Side-chain chemistry at a nanobody interface with tubulin-specific chaperone A

The target was tubulin-specific chaperone A from the fungus Tilletia, possibly just one domain of it. The binder was a nanobody of 117 residues, numbered here sequentially along the chain rather than by an antibody scheme.

Target sequence: MSNPILFEASSVGAQAANEAFDAYQHTLNKDADRLDHAEAKSQLIRKVRLIVDAAIDRFQEQNDDIVSPDARKEARTVAEEAVVTLLDSEGVRDLQATS

Starting nanobody: QVQLQESGGGLVQAGGSLRLSCAASGSISSIDAMGWYRQAPGKQRELVAVITKRVIVYADSVKGRFTISRDNAKNTVYLQMDSLRPEDTAVYYCNAFRFGEPIEDYWGQGTQVTVSS

A model of the two together, with the target as the first chain:
């Protein structure tokens, strides 16, 4: 049987990237200044790690079970890669679209 | 509660294409991610693709051949499968994931895809 936590790890990671990027866009719209790409990437990676870890903590509490180190790593990797991809493809244009 | 109904499976020759559909009903406004998983006989269920509001993730084995998409008006997720190979033969399951408190997931009954050489 496949590992259900590993499958949910990808969903957790992908959704964490969505949430981090939404929060990041809100912050930039508020400040009006452009951040450099490296700083934005660092902030987003830190944010997704916090969101993933919090989701894993909730899952473990809900189910009285432990998420494996491999599943935690997978969720973090998915989130970090996804949020960087979002920054590279959407960051500047989405900032300019606020009206 | 969320109910998922897959369709579109079948028999196809190698190199061919199929489009799977998964219609969601029930409390669908709370779903954060939808995806496709597959299981071949005697093997573990594995990720094929997951789609969220902004993010799509594919298994390495299907990148460039499969495309996941979502039609929010119809509450339906699709998997376009091109350049099919015999090793893609499996039961394909739709999944919906809620990233809330509680975290919940829902599964469809599966649809068979068979790729003959």

The site was mostly helical, comprising target residues between S10 and Q25, between A55 and Q62, and V78, A82 and L86, along with loop residues I5, L6 and E8. Every structure and every effect on binding described here was computed, and none was measured. Each design was made from the best one so far, called the working design, and compared with it. All substitutions were in the nanobody.

The first design carried N95D in CDR3, where the asparagine only grazed target S11. It was expected to be a much weaker binder. No reliable binding arrangement emerged. So light a contact did not explain the loss, although the added charge may have been poorly accommodated.

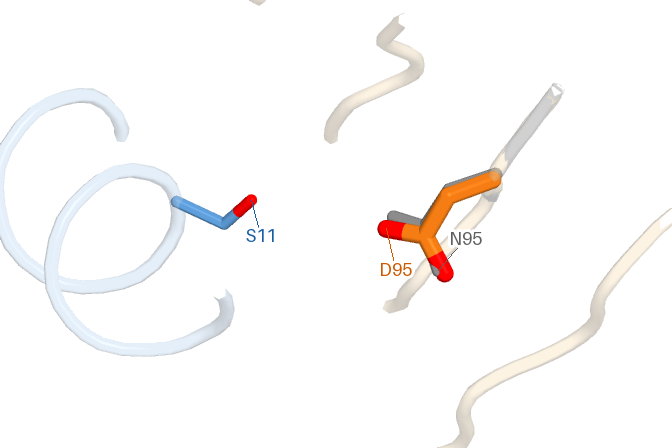
N95D beside target S11, with the variant laid onto the earlier pose, the old side chain in gray, the new one in orange and the target in blue. The close-ups each come from a single predicted structure, whose polar contacts are dashed; the text follows the consensus of the predictions, so the two can differ.

I103S changed a CDR3 isoleucine that lay against target A55 and F59 and hydrogen-bonded to Q62 through its backbone. This design was far inferior by the score and could not be placed on the target with confidence. Serine has the same backbone groups, so the likely loss was the hydrophobic bulk that held them in position.

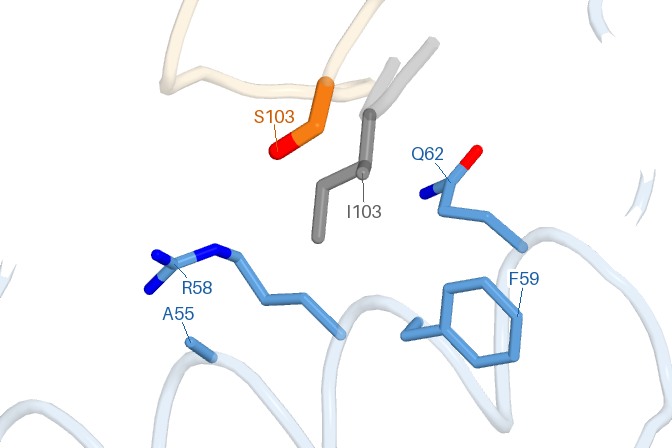
I103S with target A55, R58, F59 and Q62.

The next design combined I31F in CDR1 with F99Y in CDR3. I31 had no lasting contact with the target, while F99 touched target V12, Q15, E19, I51 and A55. A weaker binder was predicted. F31 made no lasting contact either, and Y99 hydrogen-bonded to the backbone of V12 but packed against only V12 and Q15. Salt bridges from binder R54 to target E90 and from binder E101 to target R58 disappeared. The ring may have been seated less well in this setting, though the two substitutions could not be separated.

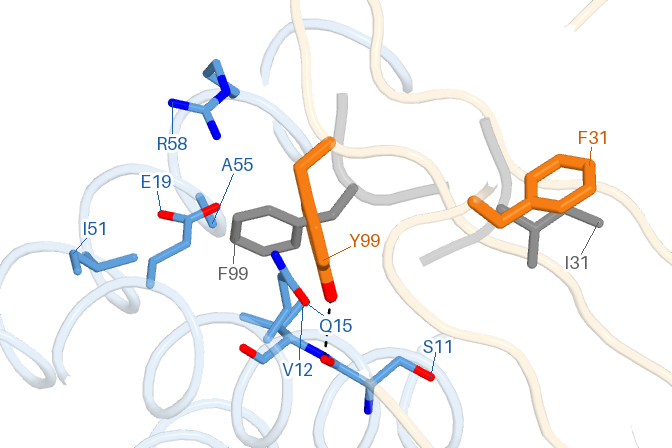
F99Y and I31F, with target residues including V12, Q15, E19, I51 and A55.

S29E in CDR1 was paired with D105Q in CDR3. S29 made no persistent contact, and D105 lay against target E8, putting two negative charges together. The pair was superior by the score and entered the working design. E29 stayed off the target, while Q105 hydrogen-bonded to the backbone of target L6. Binder Y37 exchanged its contacts with target F7 for packing and a hydrogen bond with E8, and binder R45 also left F7. Relief of charge repulsion was a plausible reason for the gain, but neither substitution was tested alone.

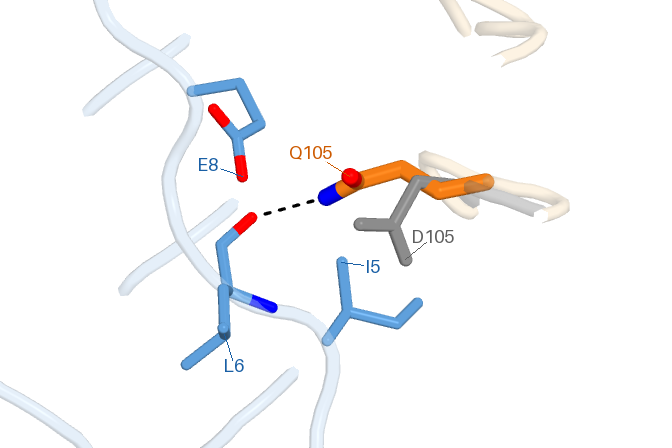
D105Q with target I5, L6 and E8.

R54E reversed a charge in CDR2. The arginine formed a salt bridge with target D22, hydrogen-bonded to Q25 and, through its backbone, to N18, and lay against N18, F21 and L86. The variant was expected to bind more weakly. E54 held no lasting contact and the nanobody shifted. Binder K53 lost its own salt bridge to D22, and binder V55 and Q105 lost contacts too. Glutamate probably lacked the reach of arginine and was repelled by D22.

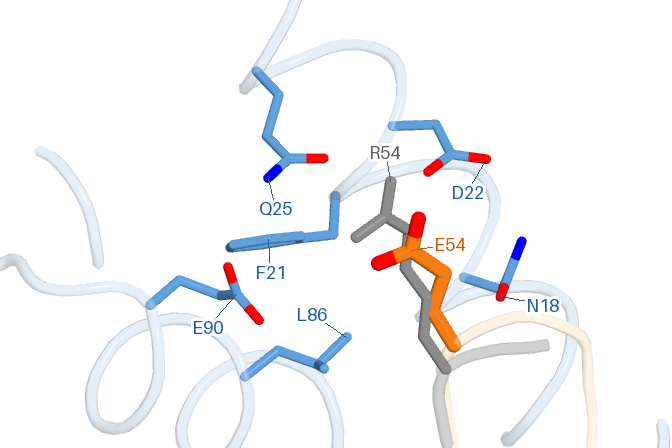
R54E with target N18, F21, D22, Q25, L86 and E90.

V55P altered the neighboring CDR2 valine, which rested against target A14, N18, A82 and L86. The design was inferior by the score. Proline kept N18 and L86 but lost both alanines. Although nonpolar, its ring curls back onto the backbone, and it probably could not fill the space as the branched valine had.

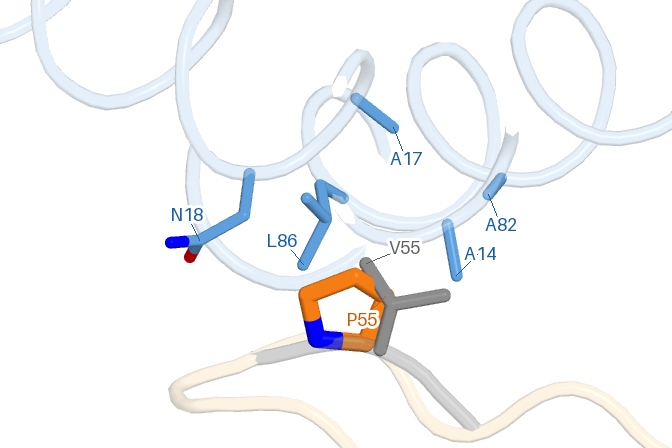
V55P with target A14, A17, N18, A82 and L86.

In V50K, lysine replaced a CDR2 valine that contacted target S10. This was expected to be a weaker binder. K50 touched and hydrogen-bonded to target S11, while binder T52 gained a hydrogen bond to target N18 and lost its packing against A14. The new bonds may not have repaid the cost of confining a long, charged side chain at the interface.

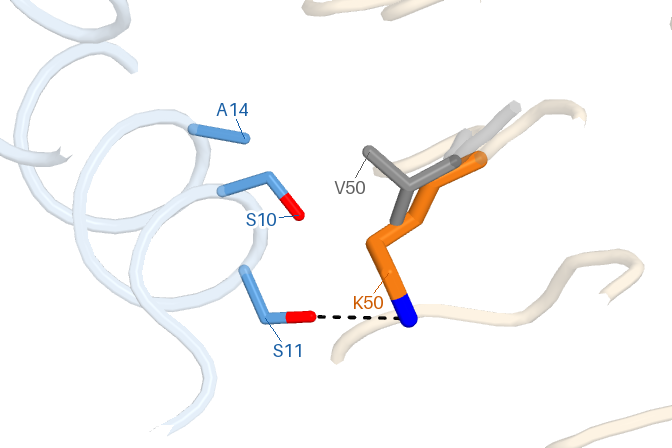
V50K with target S10, S11 and A14.

R54T and F99Y were then made together. R54 had its contacts with target N18, F21, D22, Q25 and L86, and F99 touched target V12, Q15, E19 and A55. By the score the result was far inferior, and no dependable complex was predicted. Threonine was presumably too short to replace the arginine's contacts, but the tyrosine's share of the loss was unknown.

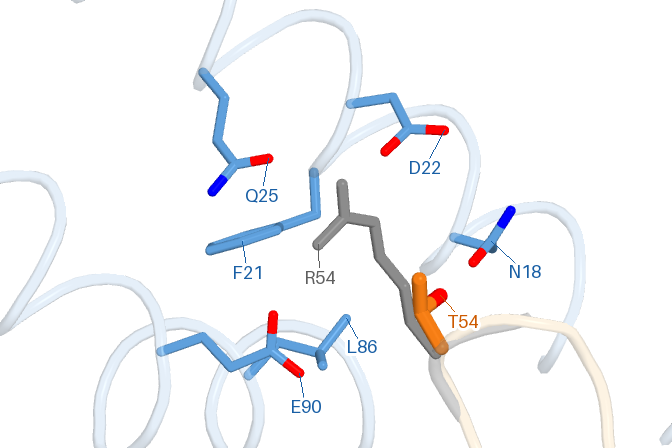
R54T laid onto the earlier pose, with target residues including N18, F21, D22 and Q25.

Another design joined K53W in CDR2 to F99Y. K53 formed a salt bridge with target D22, and F99 had the same four partners as before. Weaker binding was expected. W53 only brushed target N18 and D22, and Y99 packed against just Q15 and A55. Binder R45 gained a salt bridge to target E8, and binder V55 reached target A17. The missing bridge to D22, the reduced ring packing or both could have been responsible.

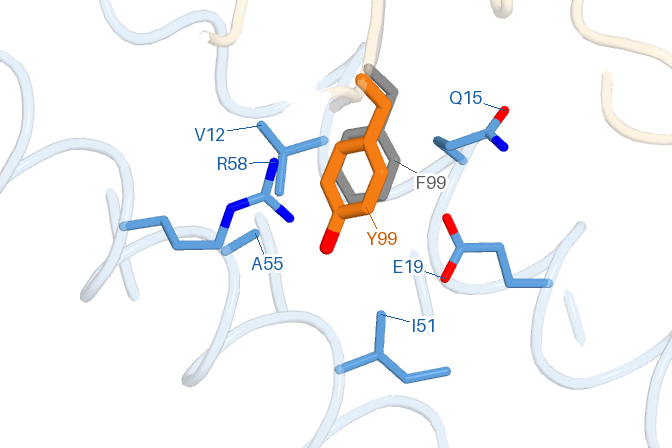
F99Y with target residues including V12, Q15, E19 and A55.

V57L enlarged a CDR2 valine that lightly touched target A14 and V78. The design was about equal by the score and was not kept. Leucine packed against A14, and binder T52 gained a hydrogen bond to target N18, but binder V50 lost target S10. These changes may have roughly cancelled.

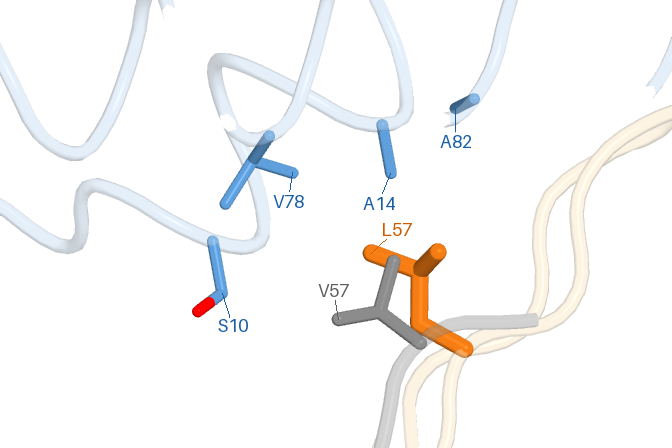
V57L with target S10, A14, V78 and A82.

V57N put an amide in place of the same valine, with its marginal contacts to target A14 and V78. This was expected to be a stronger binder, and it became the working design. N57 hydrogen-bonded to target S10. In CDR3, F97 and F99 both gained contact with target F59, and I103 reached target I5. Taken with the leucine result, this suggested that position 57 profited more from a polar partner for S10 than from extra hydrophobic surface.

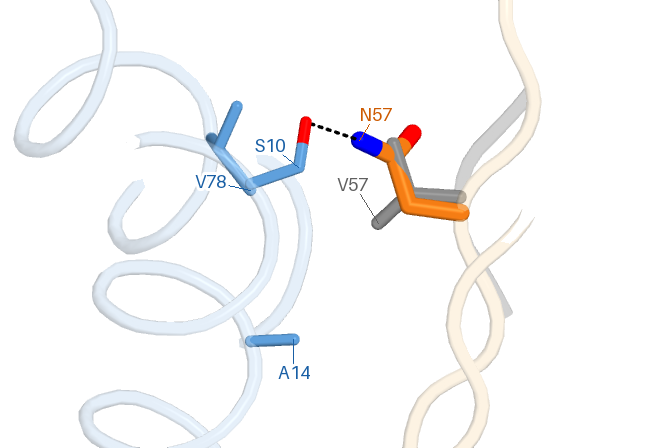
V57N with target S10, A14 and V78.

D32W in CDR1 was combined with I103Q. D32 touched target Q15, while I103 lay against target I5, R58 and F59 and kept its backbone hydrogen bond to Q62. The prediction was for a much weaker binder, with no trustworthy position on the target. As with serine, a polar residue at 103 probably sacrificed hydrophobic packing, although the bulky tryptophan could also have interfered.

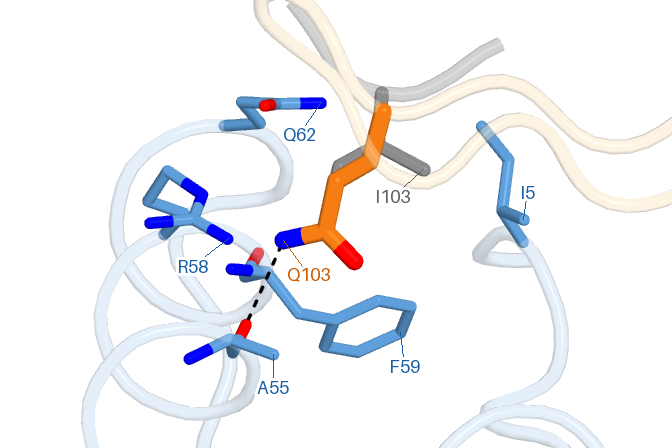
I103Q with target I5, A55, R58, F59 and Q62.

I31F was next made alone, at the CDR1 position where isoleucine had no lasting target contact. Predicted binding was essentially unchanged, and the substitution was not adopted. Phenylalanine also stayed clear of the target, which probably explained the indifference.

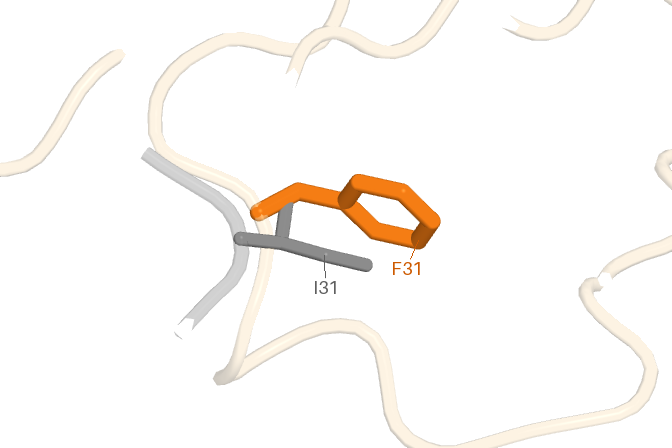
I31F, with no target residue near enough to be drawn.

V55T replaced one methyl group with a hydroxyl on the valine that contacted target A14, A82 and L86. The design was far inferior by the score. T55 retained only L86. Binder V50 lost target S11, binder N57 lost its bond to S10, and binder F97 moved from target E8 to V12, while binder F99 picked up target E19 and I51. Threonine is shaped much like valine, so its polarity was the likely problem. With the proline result, this suggested that the patch required both the right shape and a nonpolar surface.

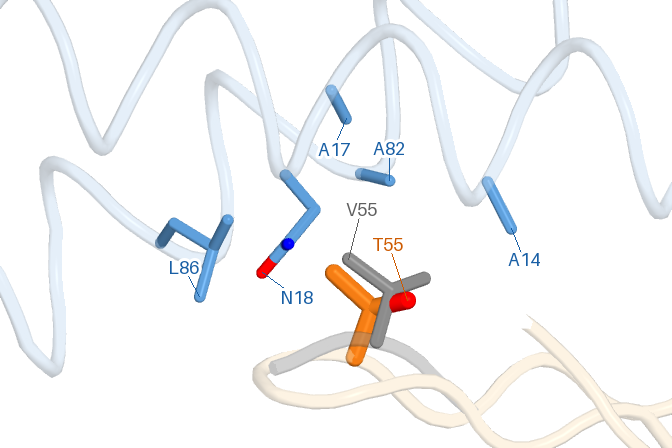
V55T with target A14, A17, N18, A82 and L86.

F97D exchanged a CDR3 ring, which packed against target E8, S11 and F59, for a small acid. It was expected to be a stronger binder and was carried into the working design. D97 itself barely reached S11. Binder Y37 gained target L6, binder L47 gained target E8, and the backbone of binder F99 hydrogen-bonded to target R58. In exchange, Y37 lost a hydrogen bond to target S11, and L47 and V50 lost target S10. The aspartate's own contacts did not explain the gain. Removing the ring may have let its neighbors settle more favorably.

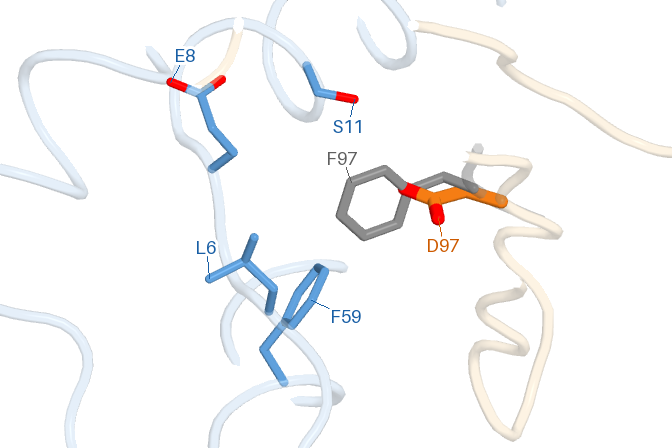
F97D with target L6, E8, S11 and F59.

N57G was made together with Q105M. N57 by then touched target S10, A14 and V78 only lightly, and Q105 lay against target I5 and L6 while hydrogen-bonding to the L6 backbone. The score placed this design far below the working one, and its binding arrangement was unresolved. Both side-chain amides were gone, and glycine may also have loosened CDR2, but the loss could not be assigned to either position.

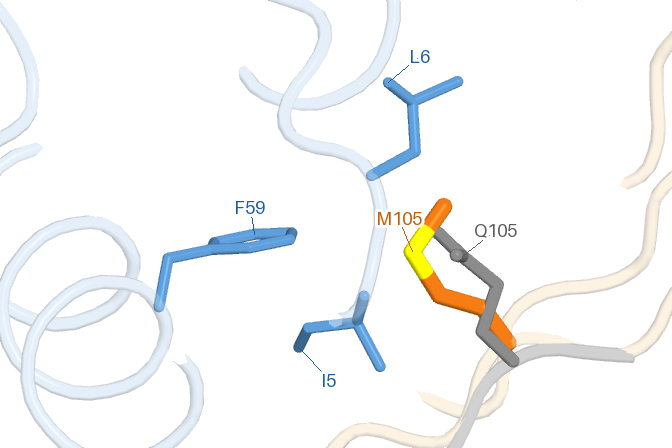
Q105M laid onto the earlier pose, with target I5, L6 and F59.

T52Q in CDR2 was paired with F99W. T52 contacted target A14 and N18, while F99 touched target V12 and Q15 and bonded to R58 through its backbone. This was expected to be a far weaker binder, and no convincing complex was obtained. Both replacements were larger than the originals, so crowding at either position was a possible cause.

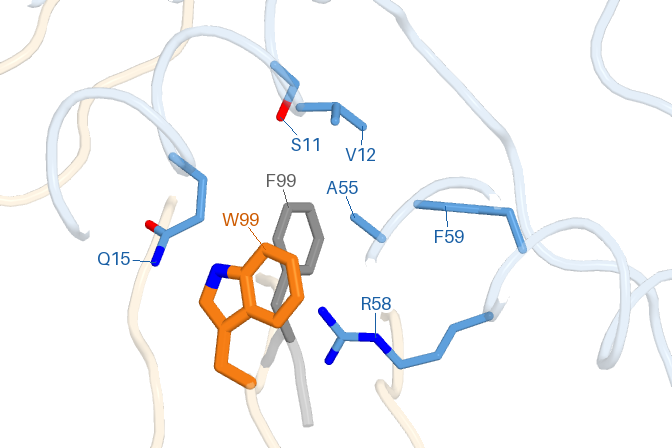
F99W laid onto the earlier pose, with target residues including V12, Q15, R58 and F59.

P102E changed a CDR3 proline that rested against target Q62. It proved far inferior by the score. E102 had no lasting contact, and the nanobody moved. Binder F99 and G100 lost their backbone hydrogen bonds to target R58, and binder E101 lost its packing there. Proline restricts the backbone, and it had probably held the loop in a shape that presented these residues to R58.

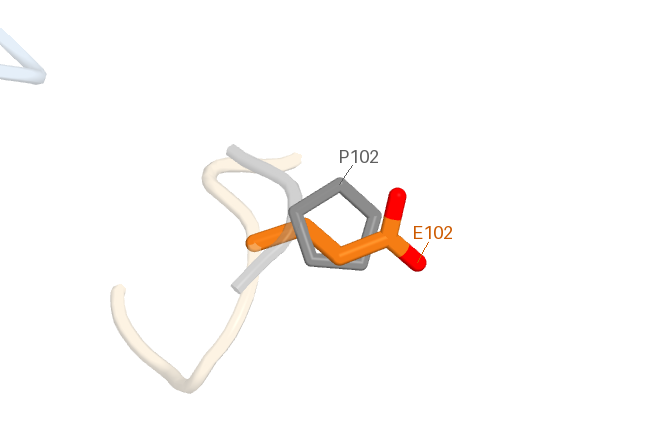
P102E, with the old binder laid onto the new pose and no target residue near enough to be drawn.

I31F and F99Y were combined again, now in a nanobody carrying S29E, V57N, F97D and D105Q. I31 still had no lasting contact, and F99 touched target V12 and Q15, with its backbone bonded to R58. The design was expected to be a stronger binder, and both substitutions were kept. F31 remained off the target. Y99 preserved the phenylalanine's contacts and added target A55 and F59, while binder V55 gained packing against target L86. The neutral result for I31F alone pointed toward the tyrosine, though that test had used an earlier background. Since the same pair had been inferior in the starting nanobody, its value evidently depended on its surroundings, perhaps including the room left by F97D.

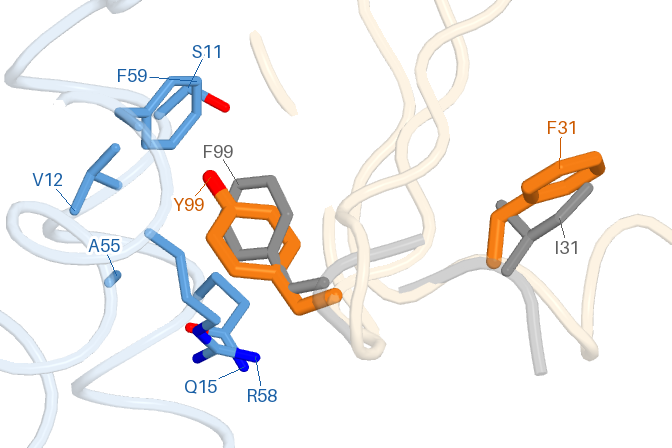
F99Y and I31F, with target residues including V12, Q15, A55, R58 and F59.

That design was the best overall. It carried S29E, I31F, V57N, F97D, F99Y and D105Q, had a confidently predicted interface, and was expected to be a far stronger binder than the starting nanobody.

Final nanobody: QVQLQESGGGLVQAGGSLRLSCAASGSIESFDAMGWYRQAPGKQRELVAVITKRVINYADSVKGRFTISRDNAKNTVYLQMDSLRPEDTAVYYCNADRYGEPIEQYWGQGTQVTVSS

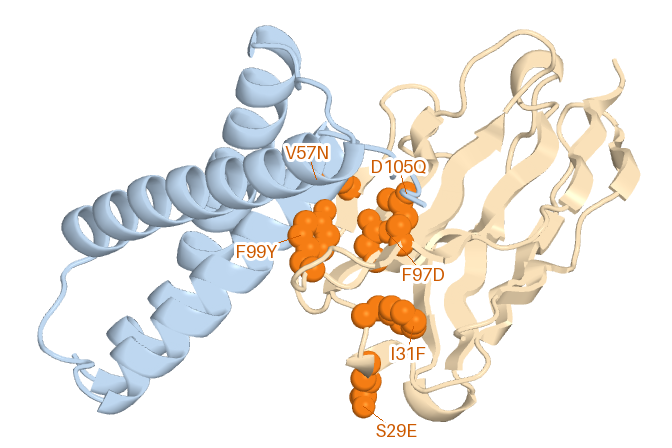
The whole final complex, with the target in pale blue, the binder in pale orange and the side chains that differ from the start as orange spheres.

For this target, the predictions favored an interface carried by CDR2 and CDR3, supported by framework Y37, L47 and W107 against target L6 and E8. In CDR2 they favored positive side chains at 53 and especially 54, facing target D22, and a nonpolar valine at 55 against target A14, A82 and L86. Compact residues suited 50 and 52, and an asparagine at 57 could bond to target S10. In CDR3 they favored a single aromatic ring at 99, with tyrosine in the final setting, and aspartate over phenylalanine at 97. They also favored proline at 102 to shape the loop beside target R58, a hydrophobic isoleucine at 103 against target I5 and F59, and a neutral amide at 105 to meet the target's L6 backbone.

The predictions argued against acids at binder positions 54, 95 and 102, polar side chains at 55 and 103, proline at 55 and lysine at 50. With less certainty, because the evidence came from paired substitutions, they also disfavored an acid at 105 beside target E8 and extra bulk at 52 or a double ring at 99.